Student: How does a small helical binder grip a surface where exposed hydrophobic side chains lie among loop backbones and scattered charges? That is the problem on the probable ATP-dependent transporter ycf16.

The target sequence is: MKETSVLTIQNLKACVNEFEVLHNINLQIKTNETHVIMGPNGSGKSSLLKVIAGHPSYKVIEGKIFVENIDITQATPEERSNLGVFLGFQYPIEITGVNNADFLRAVYNQKRKKQGLKDLDPLEFLEILSPILDLVSMDQTFLHRNLNEGFSGGEKKRNEILQMILSKPRLAILDEPDSGLDIDALRSISEVINKLRNQKQCMLIITHYQNLLDYVIPDKVHIMDHGKIVETGDVTLAIQLKRKGYKWIKQSTN

The starting minibinder is: QKKVFEELFSLLDKLEKATLDEIKKSDDDASKNYKKELKRIRKLRKKLKKKQKDDDDDDDDDDDFLEVIYEIIIFAQFLYNLIIN

Computed backbone of the complex, before any changes:
Amino acid sequence: MKETSVLTIQNLKACVNEFEVLHNINLQIKTNETHVIMGPNGSGKSSLLKVIAGHPSYKVIEGKIFVENIDITQATPEERSNLGVFLGFQYPIEITGVNNADFLRAVYNQKRKKQGLKDLDPLEFLEILSPILDLVSMDQTFLHRNLNEGFSGGEKKRNEILQMILSKPRLAILDEPDSGLDIDALRSISEVINKLRNQKQCMLIITHYQNLLDYVIPDKVHIMDHGKIVETGDVTLAIQLKRKGYKWIKQSTN
Amino acid sequence: QKKVFEELFSLLDKLEKATLDEIKKSDDDASKNYKKELKRIRKLRKKLKKKQKDDDDDDDDDDDFLEVIYEIIIFAQFLYNLIIN
Repeated sequence: MKETSVLTIQNLKACVNEFEVLHNINLQIKTNETHVIMGPNGSGKSSLLKVIAGHPSYKVIEGKIFVENIDITQATPEERSNLGVFLGFQYPIEITGVNNADFLRAVYNQKRKKQGLKDLDPLEFLEILSPILDLVSMDQTFLHRNLNEGFSGGEKKRNEILQMILSKPRLAILDEPDSGLDIDALRSISEVINKLRNQKQCMLIITHYQNLLDYVIPDKVHIMDHGKIVETGDVTLAIQLKRKGYKWIKQSTN
Repeated sequence: QKKVFEELFSLLDKLEKATLDEIKKSDDDASKNYKKELKRIRKLRKKLKKKQKDDDDDDDDDDDFLEVIYEIIIFAQFLYNLIIN
């Protein structure tokens, strides 16, 4: 019953400074699906993420991007975020003097206001938050700290996932969730990602290092090369690429 | 409180500078897009400046003040990661 498309990209061509960097992208992500995009450096992975996020330097010259039934092709990054596109696992901002729990409550109450619901006070919010802390493997000591201040890379990523869960996005785009993590942090983040999959969060994951796929089994894997999606498959495709390299795909599919 | 305002103004200054630099480097279409973001940055700065001047009540319980702060943080986290990193 995965009938509704969450992200639809149709015949997408995009350029930067008059140079076409995406040549004819077609991609569909349905509800409850996790998709992974892989490819060599220069394949267009980062460009695709930036175009979906509405990066100001990128111009769509042909095609359309939809989030559910809403055309976001010309939307600003803020408009896309308001429509439920969450971009995570970048460089989190630290702000001294902003309590982490107060920030999280503000995020949650923004969503409640859009639904016509009353704001939650701190005690009411804590009752909502407690089971989610367990889901992301955070203890309550993180709530008393300032936003991201003094957090390890893995803690910052878990706090960002917490923000994502509270905002309930239509689509979560995770850019290199495995980057810069030791093995224990990678396993921990992967467990959280798998819990989100079990709770039907729609996700698009971009990875350069393939380490994530040792722990997370996506619904689809897309291989990009030279600004195109050249192959789509399941996790076995990623395993073959890890063993054979991208040269195998170029020989097979060009 | 006072440190939070300083941090937020500094963040907006960083975003404005980066956006202006991108406008100078960009073609007409990209410059137009960056100008939309610049307008948003300047609007948020005005909101923050107004709240800084109006902060005469209980500083821990001003939900309107906190809403502006959190609006800026959410916007900045989104835009900062797109154009600075």

Tutor: It has to cover the greasy parts while giving polar groups partners. The structures and binding changes here are all computer predictions, not laboratory measurements. At the start, the binder's first helix lies along the target's Ile93 to Val98 loop, its second meets target Pro56 and Glu78, and its third runs across target Phe103 and Leu87. Each mutant is built on the current lead and compared with it.

Student: Would the E37D and E71M mutant bind less well than the starting design?

Tutor: Yes, far less well, by prediction. Binder Glu37, in the second helix, rests against target Pro77, while Glu71, in the third, has no steady partner. The mutant cannot be placed reliably on the target. Aspartate may be too short to reach the proline, but either change could be responsible.

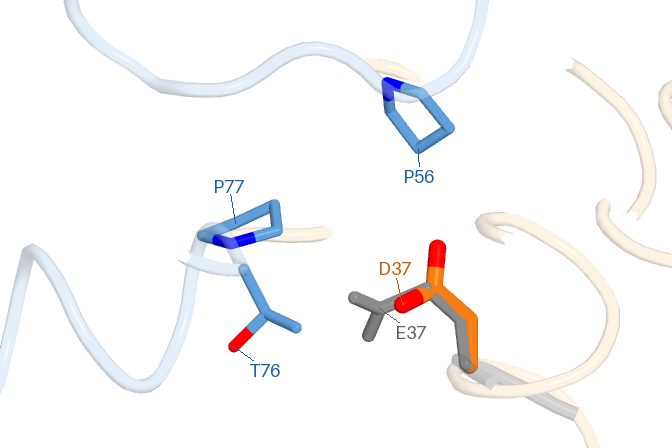
E37D laid onto the earlier pose, with the old side chain gray, the new one orange, and target Pro56, Thr76 and Pro77 blue. These views use one predicted model apiece and draw its polar contacts as dashes; a bond that most other predictions lack is treated as absent in the text.

Student: How does E37K look for binding?

Tutor: Unremarkable, with predicted binding about unchanged. The lysine trades contact with target Pro77 for a salt bridge to target Glu78, while other contacts come and go. This position apparently accepts a long side chain of either charge. The starting design remains the current lead.

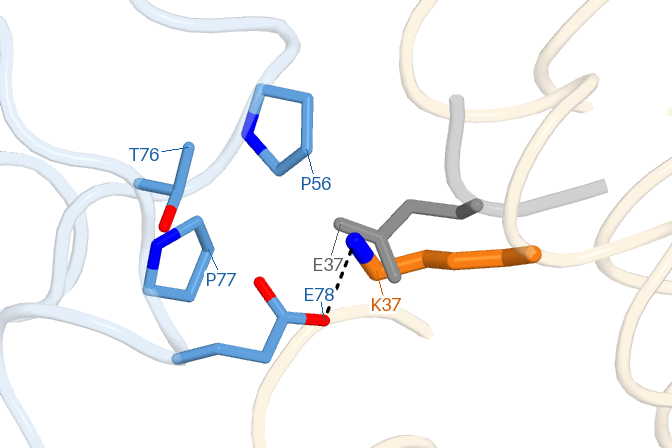
E37K beside target Pro77 and Glu78.

Student: How do E7L and L82I together alter the interaction?

Tutor: The modelled interaction is diminished. In the current lead, first-helix Glu7 touches target Thr96, and third-helix Leu82 sits against target His55 and Pro77, its backbone hydrogen bonding to the histidine. No dependable arrangement emerges for the mutant, so lost polarity at 7 and altered branching at 82 are both suspects.

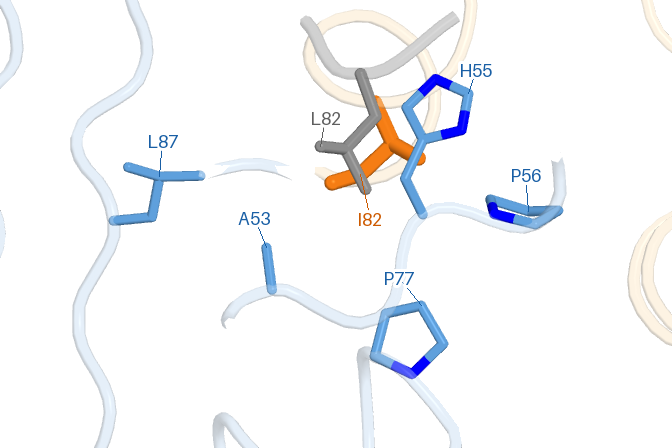
L82I near target His55, Pro77 and Leu87.

Student: Is V4F better, worse or a tie?

Tutor: A predicted tie. Binder Val4, in the first helix, touches target Gly97 and Val98. Phenylalanine keeps only the glycine contact, and binder Ile73 and Ile74 lose some packing, so the extra bulk seems to buy nothing.

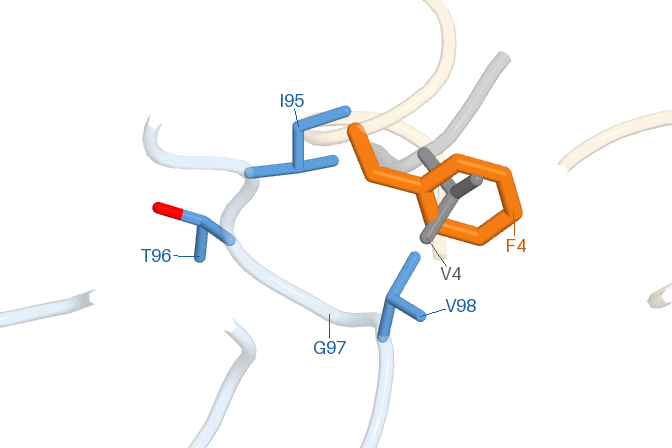
V4F beside target Gly97 and Val98.

Student: Would Y34K bind less well than the current lead?

Tutor: Yes, it is expected to bind less well. Binder Tyr34, in the second helix, leans on target Pro56 and Ser57 and hydrogen bonds to the serine. With lysine, the binder's placement becomes uncertain. Aromatic rings stack well on proline, and a flexible, charged chain is probably a poor substitute.

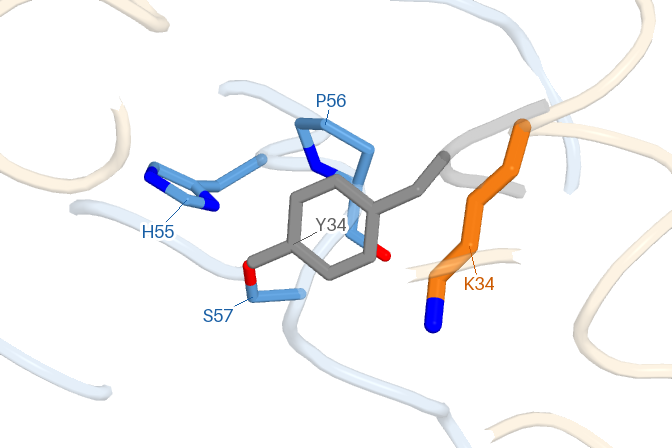
Y34K with target His55, Pro56 and Ser57.

Student: What is the outlook for L11W?

Tutor: Computed binding is essentially unchanged. Binder Leu11, in the first helix, touches target Ile93, and tryptophan reaches target Ile95 as well. There is room for the ring, but the added contact brings no clear advantage, so leucine stays.

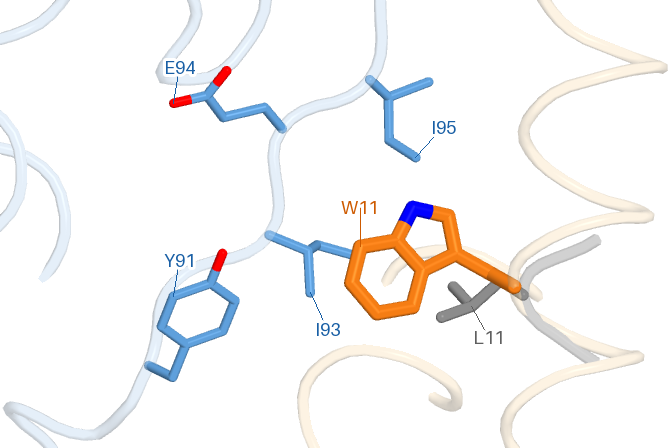
L11W near target Ile93 and Ile95.

Student: Tell me what F75Y with L82Q does to the interaction.

Tutor: The pair leaves the predicted interaction much as it is. Neither ring at third-helix position 75 finds a steady partner. Binder Gln82 only grazes target Ala53, His55, Pro77 and Leu87, while the backbone of binder Asn85 gains a hydrogen bond to target Lys50. Such gains may offset the looser packing.

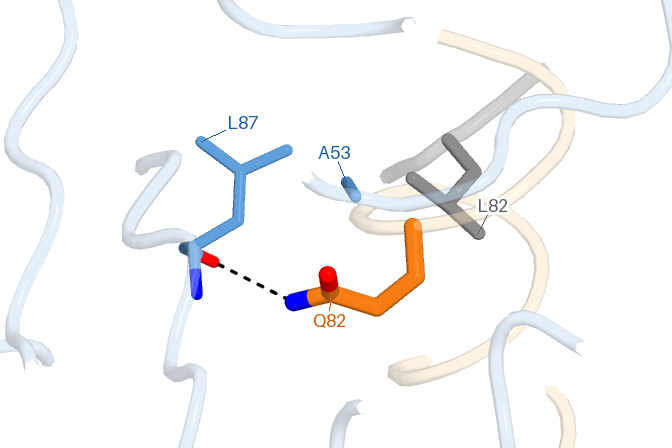
L82Q, with the old binder laid onto the new pose, near target Ala53 and Leu87.

Student: How would you tag D27V: better, worse or tie?

Tutor: Worse, and by a large predicted margin. Binder Asp27 sits in a loop near target Glu18, so removing its charge might seem helpful, yet the mutant has no trustworthy fit. The contacts don't explain this. Perhaps the loop needs a shape that aspartate adopts more readily than branched valine.

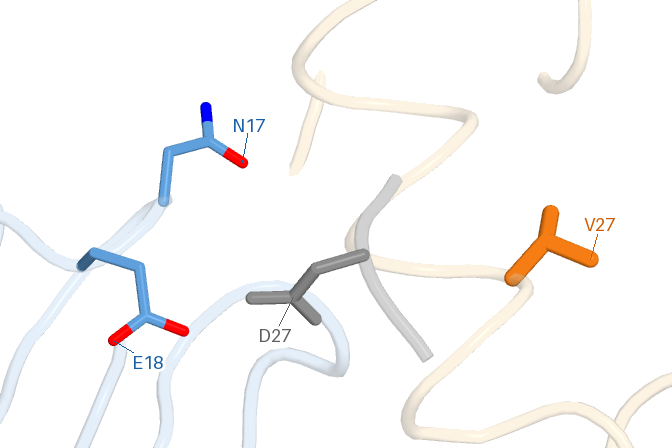
D27V laid onto the earlier pose, near target Asn17 and Glu18.

Student: Would Y34W weaken binding relative to the current lead?

Tutor: No, it is predicted to bind better. Tryptophan keeps the contact with target Pro56 and the hydrogen bond to Ser57, and its packing now takes in target His55. Together with the lysine result, this suggests that the loop favors a broad aromatic face carrying a hydrogen bond donor. This mutant becomes the current lead.

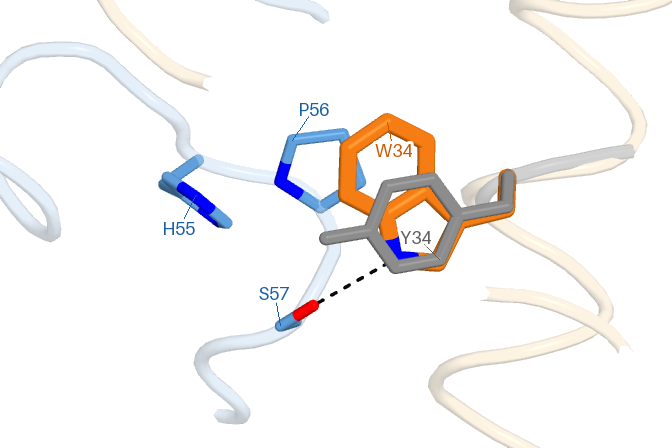
Y34W with target His55, Pro56 and Ser57.

Student: How do E7K and N33D look together?

Tutor: Poor; modelled binding deteriorates sharply. In the current lead, Glu7 lies against target Ile95 and Thr96, hydrogen bonding to the threonine's backbone and side chain, and second-helix Asn33 touches target Pro56. The mutant settles into no convincing position. Lysine cannot accept hydrogen bonds as glutamate does, and aspartate puts a charge against proline, but their effects can't be separated.

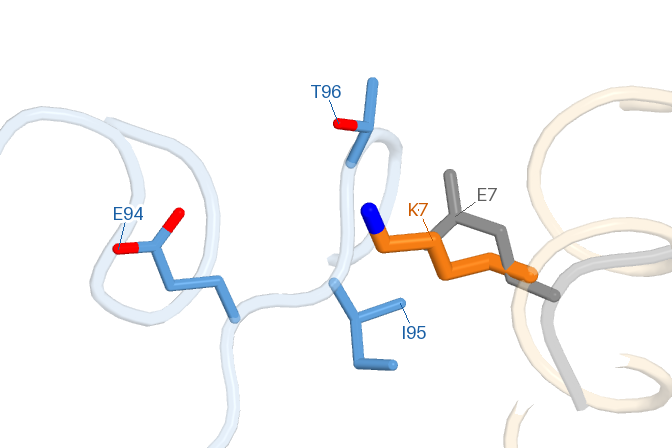
E7K beside target Glu94, Ile95 and Thr96.

Student: What effect do E67L and Q77E have on the interaction?

Tutor: They leave it about the same in the prediction. Both lie in the third helix. Binder Glu67 only brushes target Lys113, whereas leucine meets target Gln110. Binder Glu77 keeps glutamine's contact with target Ile93 and adds a hydrogen bond to its backbone, but approaches target Glu160. Repulsion may cancel the gain, and neither change is kept.

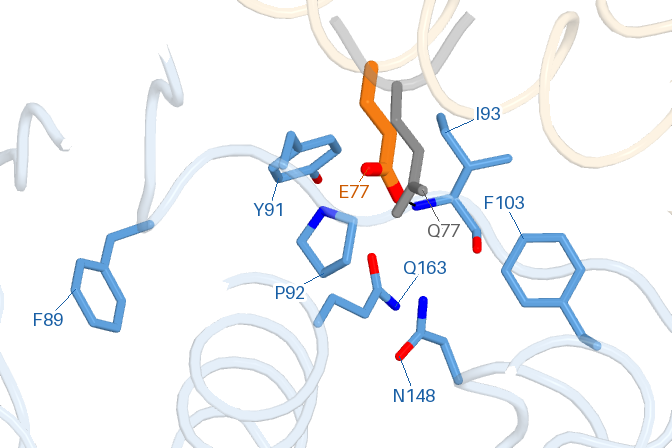
Q77E among target Phe89, Ile93, Phe103 and Gln163.

Student: Better, worse or tie for E7Q?

Tutor: Better, as computed. Glutamine still lies against target Ile95 and Thr96 and bonds to the threonine's backbone, though the side-chain hydrogen bond goes. Contacts alone don't account for the gain; a neutral amide may simply cost less to withdraw from water than a carboxylate. Gln7 joins Trp34 in the current lead.

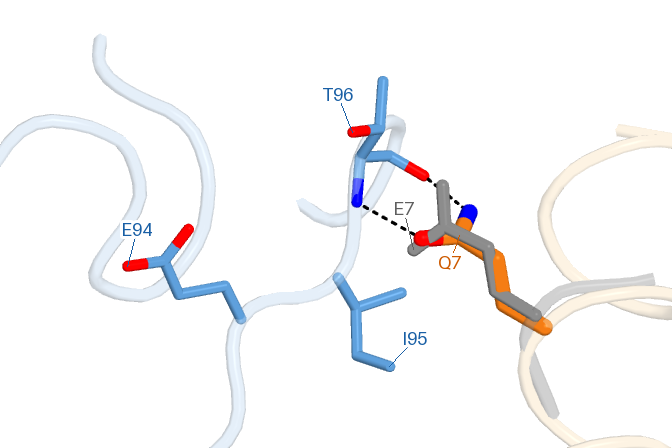
E7Q beside target Glu94, Ile95 and Thr96.

Student: Would the R40Y mutant bind less well?

Tutor: No, the prediction is that it binds better. Binder Arg40, in the second helix, forms a salt bridge with target Glu78, and tyrosine lies against that residue instead. Binder Glu37 also regains target Pro77, though some contacts elsewhere disappear. Exposed salt bridges often contribute little, so a ring covering the glutamate may be worth more. Tyr40 is carried forward.

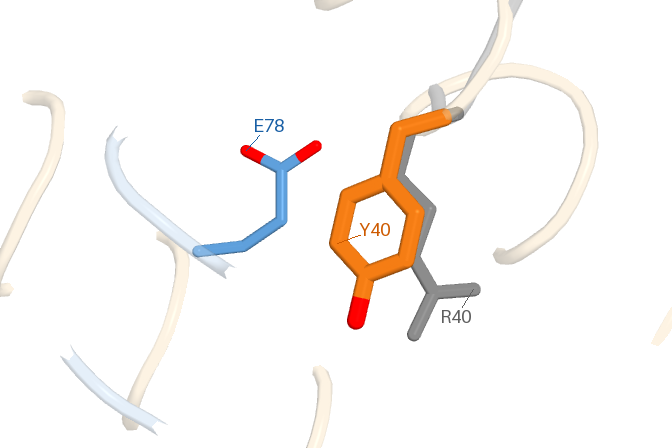
R40Y next to target Glu78.

Student: How does I73T look?

Tutor: Neutral, with little difference in expected binding. Binder Ile73, in the third helix, contacts target Phe103 and Leu147, while threonine contacts target Phe103 and Ile93. Its methyl group may preserve enough packing. The current lead keeps isoleucine.

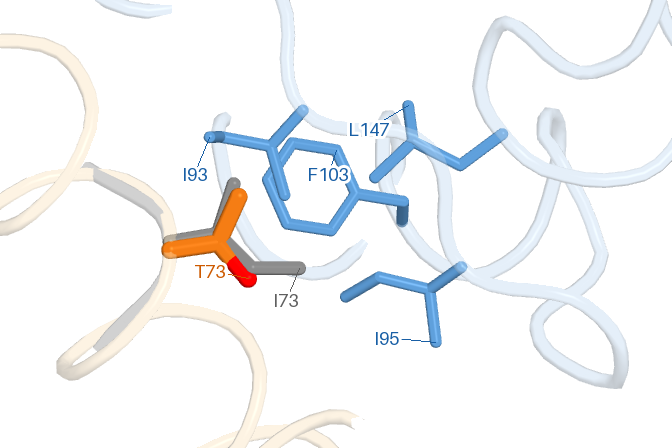
I73T among target Ile93, Phe103 and Leu147.

Student: How is the interaction altered by D62Y with N81E?

Tutor: The predicted interaction is enhanced. Both are third-helix positions. Binder Asp62 has no steady partner, whereas tyrosine touches and hydrogen bonds to target Asp102. Binder Asn81 lies against target Leu87 and Gln90; glutamate lies against Leu87 and Phe89 and bonds to the Gln90 backbone, despite nearing target Asp175. Either change could supply the gain, and both enter the current lead.

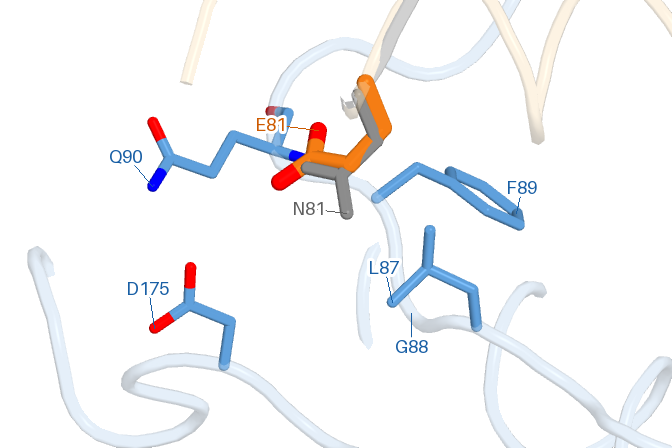
N81E near target Leu87, Phe89, Gln90 and Asp175.

Student: Which tag fits E81T: better, worse or tie?

Tutor: Tie, according to the prediction. Threonine keeps the contact with target Leu87, bonds to the backbone of target Tyr91 instead of Gln90, and removes the charge near target Asp175. Glu81 stays but appears replaceable, which hints, without proving it, that binder Tyr62 matters in the preceding pair.

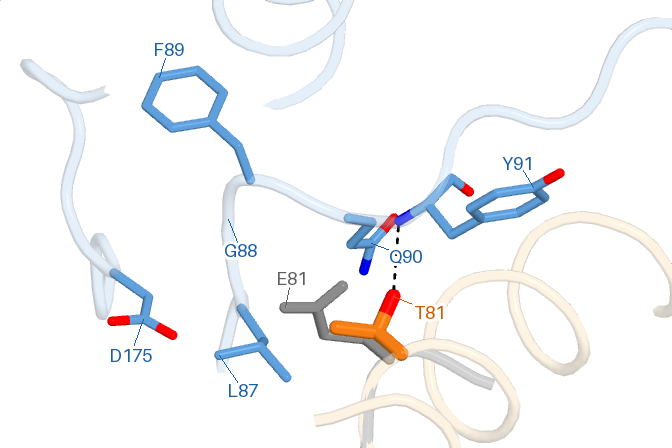
E81T near target Leu87, Gln90, Tyr91 and Asp175.

Student: Which design comes out best overall?

Tutor: The one carrying E7Q, Y34W, R40Y, D62Y and N81E. Its interface is modelled with confidence, and it is predicted to bind far better than the start.

Its sequence is: QKKVFEQLFSLLDKLEKATLDEIKKSDDDASKNWKKELKYIRKLRKKLKKKQKDDDDDDDDYDDFLEVIYEIIIFAQFLYELIIN

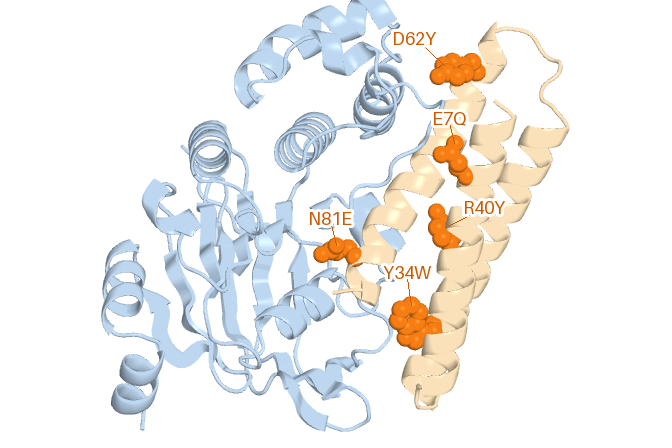
The whole final complex, with the target pale blue, the binder pale orange and the changed side chains as orange spheres.

Student: So what does this target want from a binder?

Tutor: The predictions favor a largely hydrophobic third helix, with binder Tyr70 on target Ala106 and Val107, Ile73 on target Phe103, and Phe78 and Leu82 around target Ala53, Pro77 and Leu87. Beside that core, they favor tryptophan at binder position 34 against the target's His55 to Ser57 loop, a neutral amide at 7 for the target's Thr96 backbone, and tyrosine at 40 over target Glu78. Tyrosine at 62, facing target Asp102, and a backbone-bonding side chain at 81 are supported only as a pair.

They disfavor lysine at binder position 34 and valine in place of Asp27, along with the pairs E37D with E71M, E7L with L82I, and E7K with N33D. Extra bulk at 4 or 11 is tolerated but brings no predicted benefit.